The target is a chemokine interleukin-8-like domain-containing protein from Salmoninae.

Target sequence: MKCVIKCYSFCLLFLTAFLMHRRQRCLCLKTRDRVNSSNIVQSTVHQRSAMCDHVEIVVKLKIPSKHICLNPDSKMGRRIQTKWNLKN

Starting antibody Fv, numbered sequentially along each chain: VH: EVQLVESGGGVVQPGGSLRLSCAASGFTISDARMHWVRQAPGKGLEWVSVIGYDPEYKYYADSVKGRFSISRDDSKNSLYLQMNSLRTEDTALYYCAKLYSGDYDDDDDDGYYLDVWGQGTTVTVSS VL: QSVLTQPPSASGTPGQRVTISCSGSSSIDDDDYINWYQQLPGTAPKLLIYSNNKRPSGVPDRFSGSKSGTSASLAISGLQSEDEADYYCAARGIYPGIVFGGGTKLTVL

Predicted structure:
Amino acid sequence: MKCVIKCYSFCLLFLTAFLMHRRQRCLCLKTRDRVNSSNIVQSTVHQRSAMCDHVEIVVKLKIPSKHICLNPDSKMGRRIQTKWNLKN
Amino acid sequence: EVQLVESGGGVVQPGGSLRLSCAASGFTISDARMHWVRQAPGKGLEWVSVIGYDPEYKYYADSVKGRFSISRDDSKNSLYLQMNSLRTEDTALYYCAKLYSGDYDDDDDDGYYLDVWGQGTTVTVSS
Amino acid sequence: QSVLTQPPSASGTPGQRVTISCSGSSSIDDDDYINWYQQLPGTAPKLLIYSNNKRPSGVPDRFSGSKSGTSASLAISGLQSEDEADYYCAARGIYPGIVFGGGTKLTVL
Repeated sequence: MKCVIKCYSFCLLFLTAFLMHRRQRCLCLKTRDRVNSSNIVQSTVHQRSAMCDHVEIVVKLKIPSKHICLNPDSKMGRRIQTKWNLKN
Repeated sequence: EVQLVESGGGVVQPGGSLRLSCAASGFTISDARMHWVRQAPGKGLEWVSVIGYDPEYKYYADSVKGRFSISRDDSKNSLYLQMNSLRTEDTALYYCAKLYSGDYDDDDDDGYYLDVWGQGTTVTVSS
Repeated sequence: QSVLTQPPSASGTPGQRVTISCSGSSSIDDDDYINWYQQLPGTAPKLLIYSNNKRPSGVPDRFSGSKSGTSASLAISGLQSEDEADYYCAARGIYPGIVFGGGTKLTVL
């Protein structure tokens, strides 16, 4: 009885850890270090979370109209984060 | 003159550990993103790891993730690679390399290339 | 899961033009930059071409790079015996790694 209950609880802990690991998903697969800053119309900084263990920076470009990811550790990425943190 | 000098290579049995060092001169190591790249005997180049300007940003190739740890000591201007649980397939010449850290003058240059390489240090993992 | 494919070898005679291809249909798109590294026998790699088609200071203009869609090419005109080396293309990998091609051994006949 006690052994079966402990085994069940241990299996649940492993299953939940496994599911959390499988679900670690980040928005960005690749990053750029920079773009022409005058071509940026919007910037969004996503903080670290249980789903993604690093900061992600998504910028919207004017031309062509699309979203790209910036490396948060690049010179441009650090400047964007500083401005973001001051506003939020 | 910008230079990178690796050391700490050697012969180790499978399951063993080694710590590689890379001494940087001619630039401040925290002003650049630093990489480890390896080359197995008679084989091509394989990217291993990078540490960012902020040392919290550390990334690894899947083949070494969980076994290798990159680090930097700014007071010694040095980069390290701690290699644990070594396997025979980790046998290679290990290069320290600097990612370009200069100015970006136009949109045709993203600056993601290794502009300075060390001479490498040899790691042999054999029984 | 990025892969850059190069021919394993290439050859030419002095004075010829030789090209080395680099393709990565799932790894290279219009926004990617391709760099090229030269590795002379017994030496460390060195940067040869950056950002598709740019030459670092000290690299002769007989080395040129180009990129079209998912393919890139290194061209060596006026081939010389000292050009005998291994050549690697490379691109930005999955955040923020580097993917290298398998390398091409160039023999000058």

Every structure and binding outcome here comes from computation rather than experiment.

## Round 1: Three tyrosines

Heavy-chain Y104F and Y112N accompany light-chain Y95F. Tyr104 packs against target Arg34, Tyr112 grazes target Asp33, and Tyr95 meets target His54 and the Leu29 backbone. The variant is predicted to bind worse than the starting design, which remains the template. Both phenylalanines keep their contacts, but Asn112 makes none, and light-chain Arg92 loses its salt bridge to Asp33, a plausible cost.

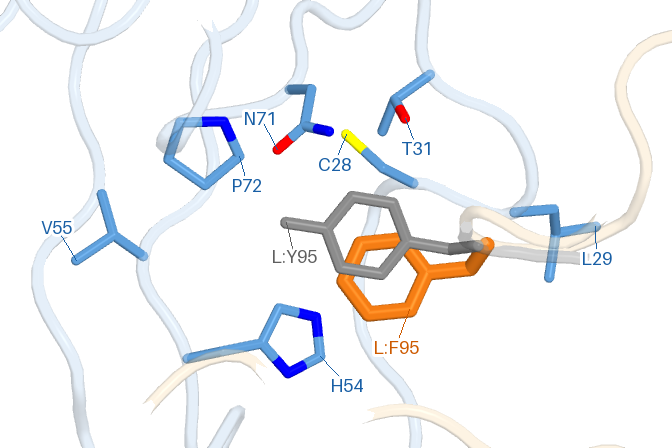
Light-chain Y95F near target Leu29, Thr31 and His54, with the old side chain gray, the new orange and target residues blue. Each close-up shows one of several predicted models, with close polar atoms joined by dashes; the discussion ignores those that don't recur across predictions.

## Round 2: Heavy-chain 104

Y104D replaces the CDR-H3 ring lying against target Arg34. Once it is made, the binder is expected to grip about as tightly as the template. Despite its complementary charge, Asp104 only brushes Arg34, and new packing on target Lys75 may offset polar contacts lost elsewhere.

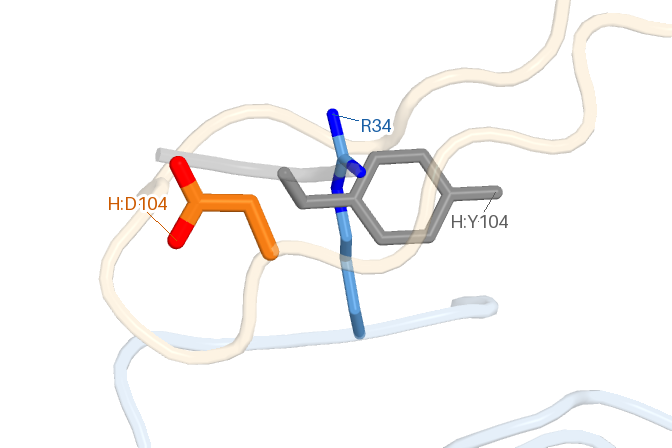
Heavy-chain Y104D beside target Arg34, with the old binder overlaid on the new pose.

## Round 3: Lysine, aspartate and glutamine

Heavy-chain G52K and S101D join light-chain S27Q. Gly52 skirts target Asp73, Ser101 has no stable partner, and the Ser27 backbone hydrogen-bonds to target Lys30. These mutations render the binder far less potent in prediction. No reliable pose emerges; lysine may crowd the space beside Asp73, but its effect is not isolated.

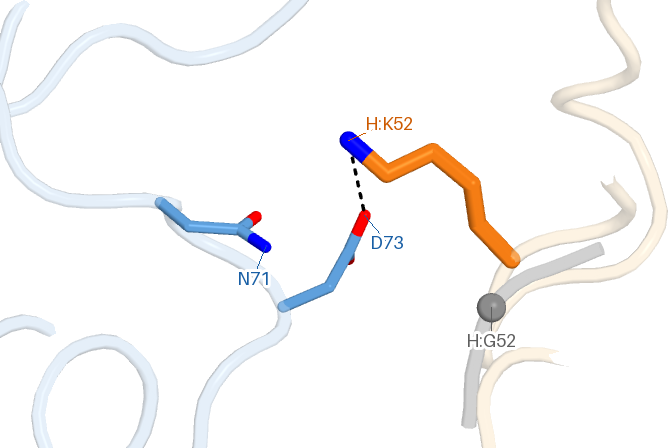
Heavy-chain G52K near target Asn71 and Asp73.

## Round 4: Phenylalanine, asparagine and methionine

Heavy-chain G52F and D109N come with light-chain P96M. Gly52 and Pro96 lightly touch target Asp73 and Asn71, respectively, while Asp109 forms a backbone hydrogen bond with target Arg34. The computed outcome is much looser binding than the template's. Again the pose is unresolved, and either added bulk or lost charge could be responsible.

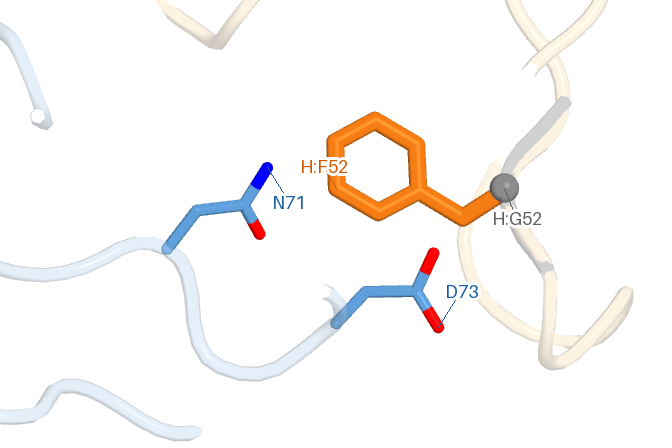
Heavy-chain G52F near target Asn71 and Asp73, with the variant overlaid on the template's pose.

## Round 5: Two aspartates and a glycine

Heavy-chain D54S and D109Q are combined with light-chain G93L. The aspartates make backbone hydrogen bonds with target Asp73 and Arg34, respectively, and Gly93 grazes target Lys30. What these mutations produce is weaker predicted binding. Without a dependable pose, one can only suspect that removing two acids suits this basic target poorly.

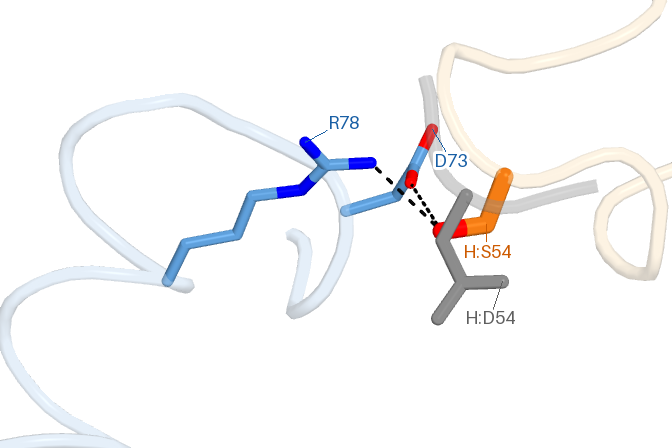
Heavy-chain D54S near target Asp73 and Arg78.

## Round 6: Rearranging CDR-H3 charge

The heavy chain receives G102D, Y104D and D107G. Gly102 has no steady contact, Tyr104 rests on target Arg34, and Asp107 brushes target Arg34, Val35 and Asn36. This variant is predicted to bind better and becomes the template.

Asp102 and Asp104 both form salt bridges with Arg34, Gly107 pairs backbone to backbone with Val35, and heavy-chain Asp105 reaches target Lys75 and Arg79. Glycine's flexibility may let the loop settle with its acids facing these basic residues. Y104D alone made no predicted difference, so the gain probably needs at least one companion mutation.

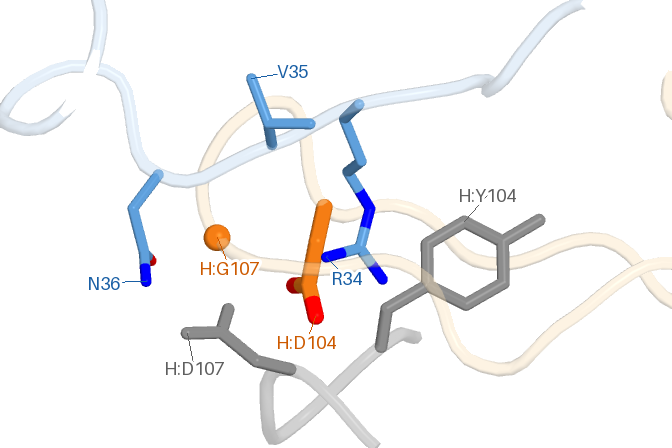
Heavy-chain D107G and Y104D beside target Arg34, Val35 and Asn36, with the old binder overlaid on the new pose.

## Round 7: Heavy-chain 111

G111P alters a CDR-H3 glycine with no lasting target contact. Once it is made, the modelled grip tightens, and the mutation is carried forward. Pro111 packs against target Arg34, and heavy-chain Gly107 gains a backbone bond to target Asn36, although Asp104 gives up its salt bridge. Proline probably both supplies a packing surface and steadies the loop.

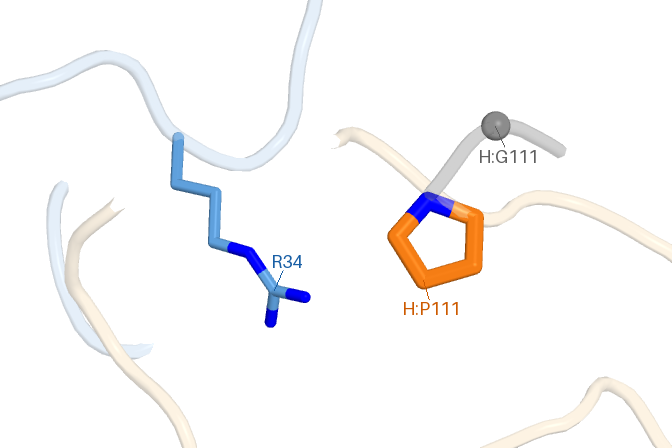
Heavy-chain G111P beside target Arg34.

## Round 8: Two prolines and a glutamate

Heavy-chain Y57P and D105E accompany light-chain D31P. Tyr57 covers target Pro72 and Asp73, Asp105 engages target Lys75 and Arg79, and Asp31 forms a salt bridge with target Lys66. The mutations render the binder less potent in prediction. Glu105 retains the Arg79 salt bridge, but the Pro72 and Lys66 contacts vanish, as does heavy-chain Tyr53's hold on Asp73. The prolines may distort their loops as well as remove useful side chains.

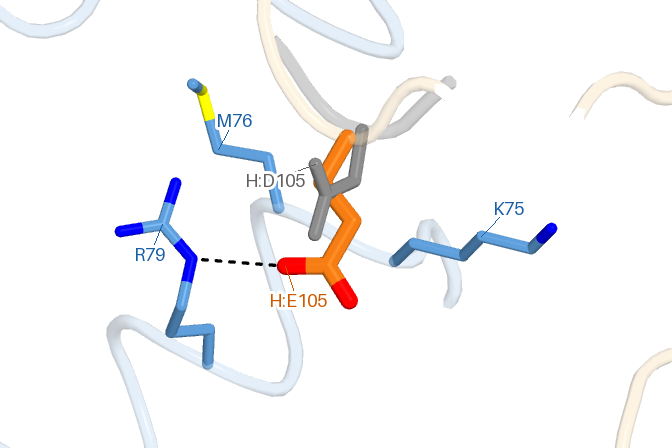
Heavy-chain D105E near target Lys75, Met76 and Arg79.

## Round 9: Heavy-chain 33

R33L replaces the CDR-H1 arginine that forms a salt bridge with target Asp33. The computed outcome is far looser binding than the template's. Leu33 only skims target Asp33 and Asp73. As this mutation stands alone, the arginine evidently matters, probably because leucine leaves an acidic spot without its countercharge.

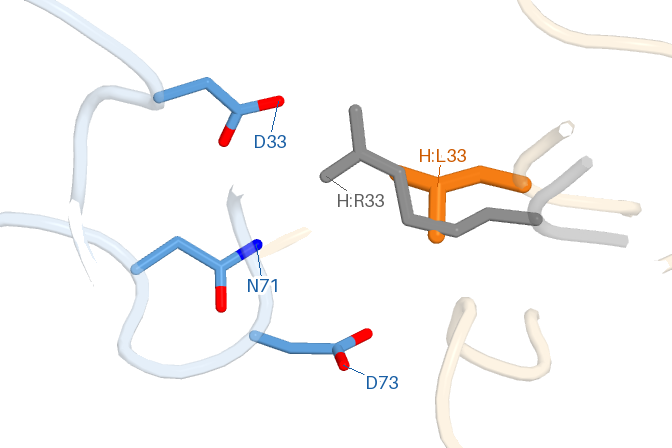
Heavy-chain R33L near target Asp33, Asn71 and Asp73.

## Round 10: Proline, lysine and leucine

The heavy chain takes Y53P, D108K and P111L. Tyr53 contacts target Asp73 and Arg78, Asp108 makes a backbone hydrogen bond with target Arg32, and Pro111 packs on target Arg34. What they produce is much weaker predicted binding. Lys108 keeps its bond and adds one to target Asn36, but Pro53 loses the Asp73 hydrogen bond, Leu111 scarcely reaches Arg34, and heavy-chain Asp109 loses its Arg34 salt bridge. Reversing a charge among the target's arginines may compound these losses.

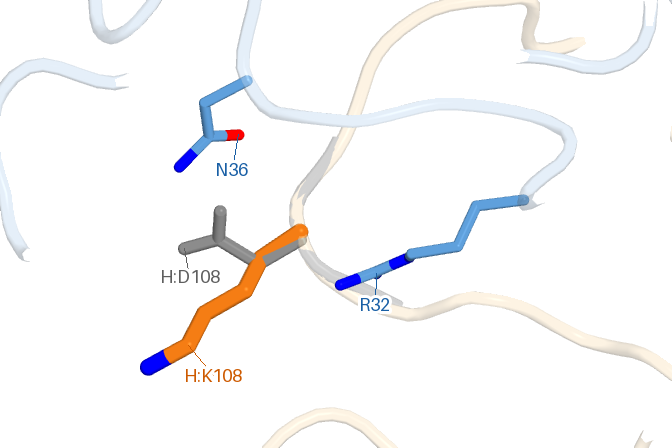
Heavy-chain D108K near target Arg32 and Asn36.

## Round 11: Heavy-chain 101

S101D adds an acid where serine has no stable partner. The variant is predicted to bind about the same as the template. Asp101 finds no partner either, suggesting that charge alone is not enough and that round 3's loss came from its other mutations.

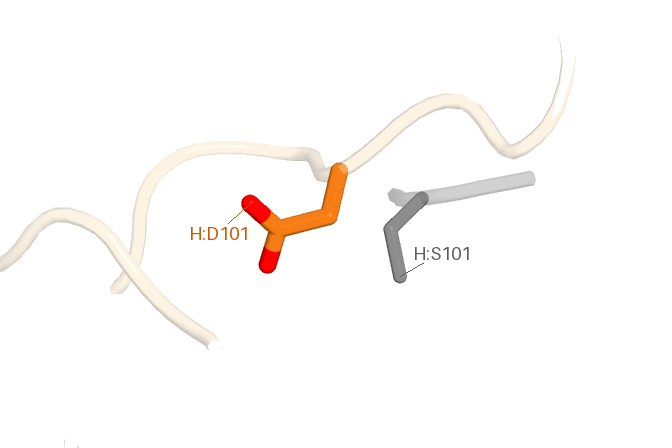
Heavy-chain S101D, with no target residue close enough to draw.

## Round 12: Serine, leucine and tyrosine

Heavy-chain E56S joins light-chain D32L and I94Y. Glu56 now only grazes target Arg48, Asp32 forms a salt bridge with target Lys30, and Ile94 packs on target Leu29. Once these are made, the expected grip matches the template's. Ser56 hydrogen-bonds to Arg48 and Tyr94 covers both Leu29 and Lys30, perhaps compensating for the lost salt bridge.

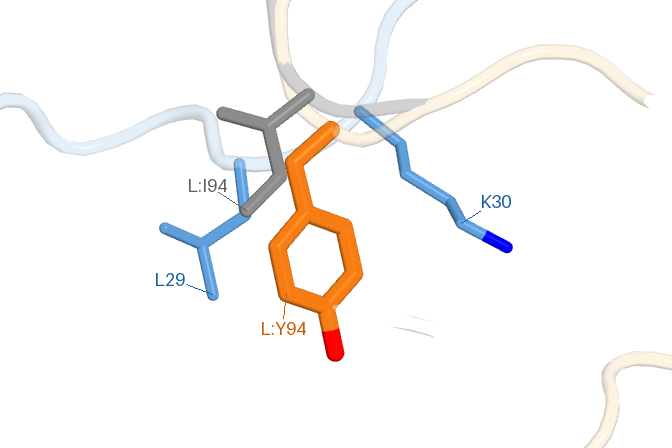
Light-chain I94Y beside target Leu29 and Lys30.

## Round 13: Heavy-chain 106

D106A trims an aspartate that hydrogen-bonds to target Ser37 and packs on target Met76. It renders the binder neither more nor less potent in prediction. Ala106 makes a backbone bond with target Asn36 instead, and contacts around target Lys75 reshuffle, suggesting that the loop can adapt.

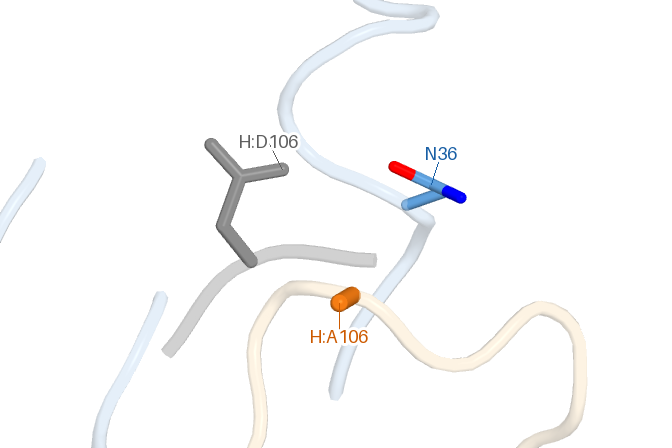
Heavy-chain D106A beside target Asn36, with the old binder overlaid on the new pose.

## Round 14: Three conservative mutations

Heavy-chain E56Q and D104E come with light-chain I94V. Glu56 brushes target Arg48, Asp104 has a backbone bond with target Arg34, and Ile94 rests on target Leu29. The computed outcome is on par with the template. Gln56 gains a hydrogen bond to Arg48, Glu104 preserves the backbone bond, and Val94 largely withdraws from Leu29, small changes that may cancel.

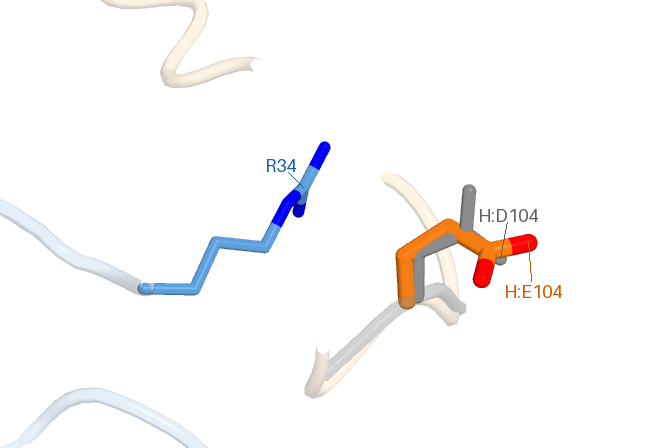
Heavy-chain D104E beside target Arg34.

## Round 15: Two glycines and an aspartate

Heavy-chain G52S and G107V accompany light-chain D31E. Gly52 skirts target Asp73, Gly107 pairs with the backbone of target Val35 and Asn36, and Asp31 bridges to target Lys66. What these produce is far weaker predicted binding. Ser52 gains a hydrogen bond to Asp73 and Glu31 keeps its salt bridge, but Val107 loses the Val35 bond and heavy-chain Tyr57 leaves target Pro72. Either glycine site may lack room for a side chain.

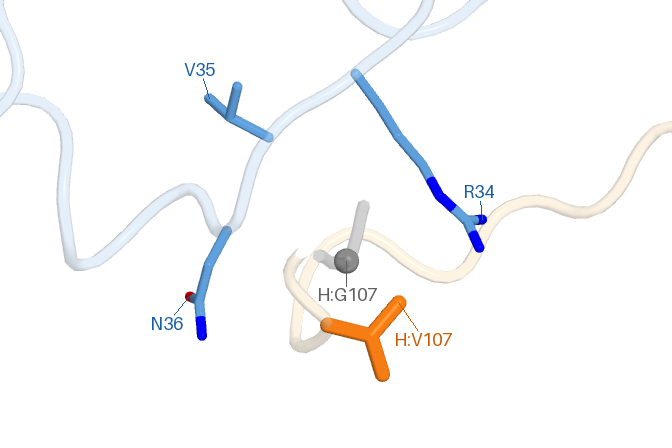
Heavy-chain G107V near target Arg34, Val35 and Asn36.

## Round 16: Valine, glutamate and alanine

Heavy-chain Y53V joins light-chain I94E and P96A. Tyr53 packs on target Asp73 and Arg78, Ile94 lies on target Leu29, and Pro96 grazes target Thr31 and Asn71. This variant is predicted to bind better and becomes the template.

Val53 sheds the ring's packing but keeps the backbone bond to Asp73, Glu94 still meets Leu29, and Ala96 only brushes Asn71. Heavy-chain Tyr57 gains packing on target His54, and light-chain Tyr95 on Leu29. Smaller side chains may allow these neighbors to seat more closely.

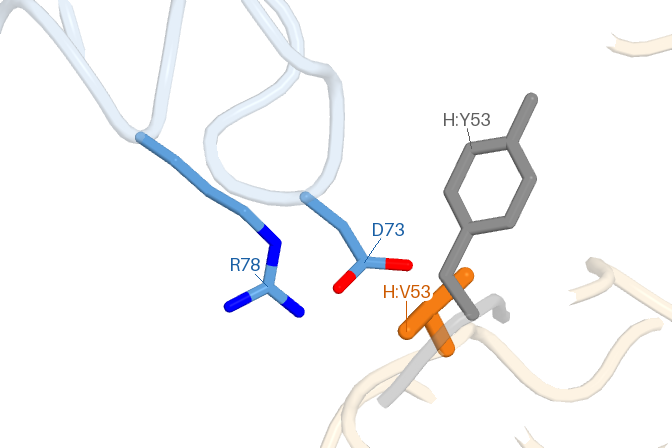
Heavy-chain Y53V near target Asp73 and Arg78.

## Round 17: Light-chain 94

E94I restores isoleucine where glutamate packs on target Leu29. Once it is made, the modelled grip is about the same, and the template keeps Glu94. Isoleucine makes the same contact, so the previous gain probably comes from heavy-chain Y53V, light-chain P96A or both.

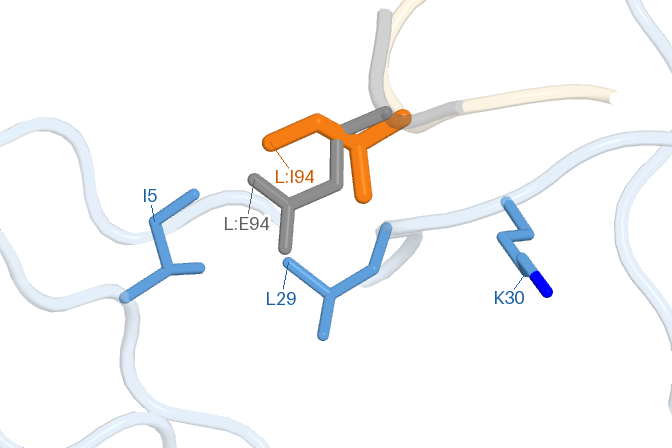
Light-chain E94I near target Ile5, Leu29 and Lys30, with the old binder overlaid on the new pose.

## Round 18: Leucine, glycine and aspartate

Heavy-chain D109L and P111G are combined with light-chain Y95D. Asp109 forms a salt bridge with target Arg34, Pro111 packs against that arginine, and Tyr95 both covers and backbone-bonds to target Leu29. The mutations render the binder far less potent in prediction. Leu109 and Gly111 all but release Arg34, while Asp95 keeps only its backbone bond. Undoing round 7's proline probably contributes, alongside the lost charge and aromatic packing.

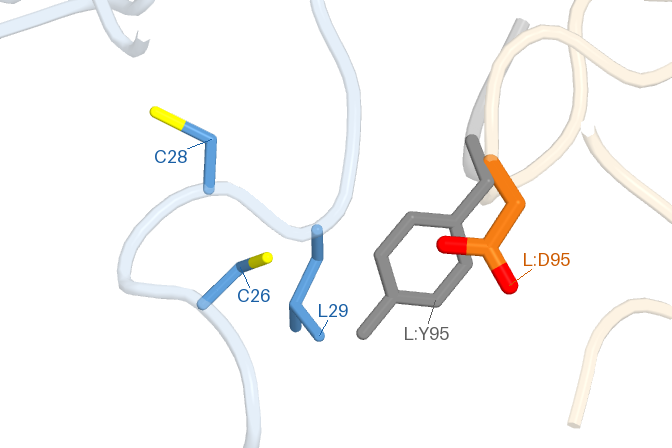
Light-chain Y95D near target Cys26, Cys28 and Leu29.

## What the predictions favor

The best design is the round 16 template, with a confidently modelled interface and far tighter predicted binding than the start. It carries heavy-chain Y53V, G102D, Y104D, D107G and G111P, and light-chain I94E and P96A.

Final sequence: VH: EVQLVESGGGVVQPGGSLRLSCAASGFTISDARMHWVRQAPGKGLEWVSVIGVDPEYKYYADSVKGRFSISRDDSKNSLYLQMNSLRTEDTALYYCAKLYSDDDDDGDDDPYYLDVWGQGTTVTVSS VL: QSVLTQPPSASGTPGQRVTISCSGSSSIDDDDYINWYQQLPGTAPKLLIYSNNKRPSGVPDRFSGSKSGTSASLAISGLQSEDEADYYCAARGEYAGIVFGGGTKLTVL

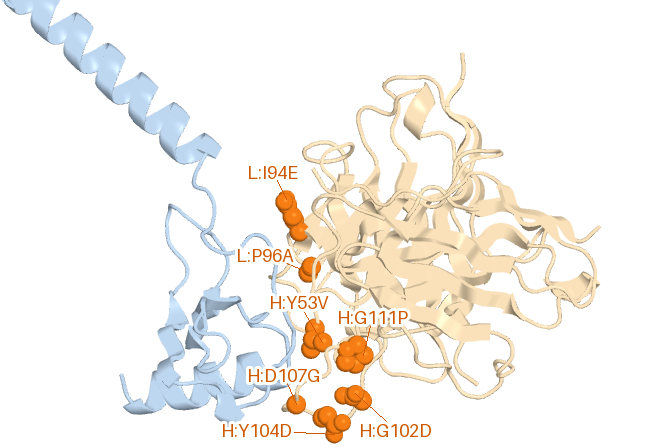
The final complex, with the target pale blue, the binder pale orange and side chains that differ from the start as orange spheres.

The predictions favor an acidic CDR-H3 lying along the target's Arg32 to Asn36 loop and reaching its helical Lys75 and Arg79. Heavy-chain Asp102 and Asp109 pair with Arg34, Asp103 with Lys75 and Asp105 with Arg79, while Gly107 permits backbone pairing and Pro111 packs on Arg34. Target Asp33 calls for the opposite charge, supplied by heavy-chain Arg33 and light-chain Arg92.

Around these, heavy-chain Val53 and Asp54 make backbone bonds with target Asp73, heavy-chain Tyr57 covers target His54 and Pro72, and light-chain Tyr95 covers target Leu29. Light-chain Asp31 and Asp32 meet target Lys66 and Lys30. Heavy-chain positions 56, 101, 104 and 106 and light-chain 94 appear tolerant.

The clearest thing to avoid is losing heavy-chain Arg33. On evidence from combined mutations only, the predictions also disfavor enlarging heavy-chain Gly52 or Gly107, neutralizing Asp109, replacing Pro111, or putting proline into CDR-H2.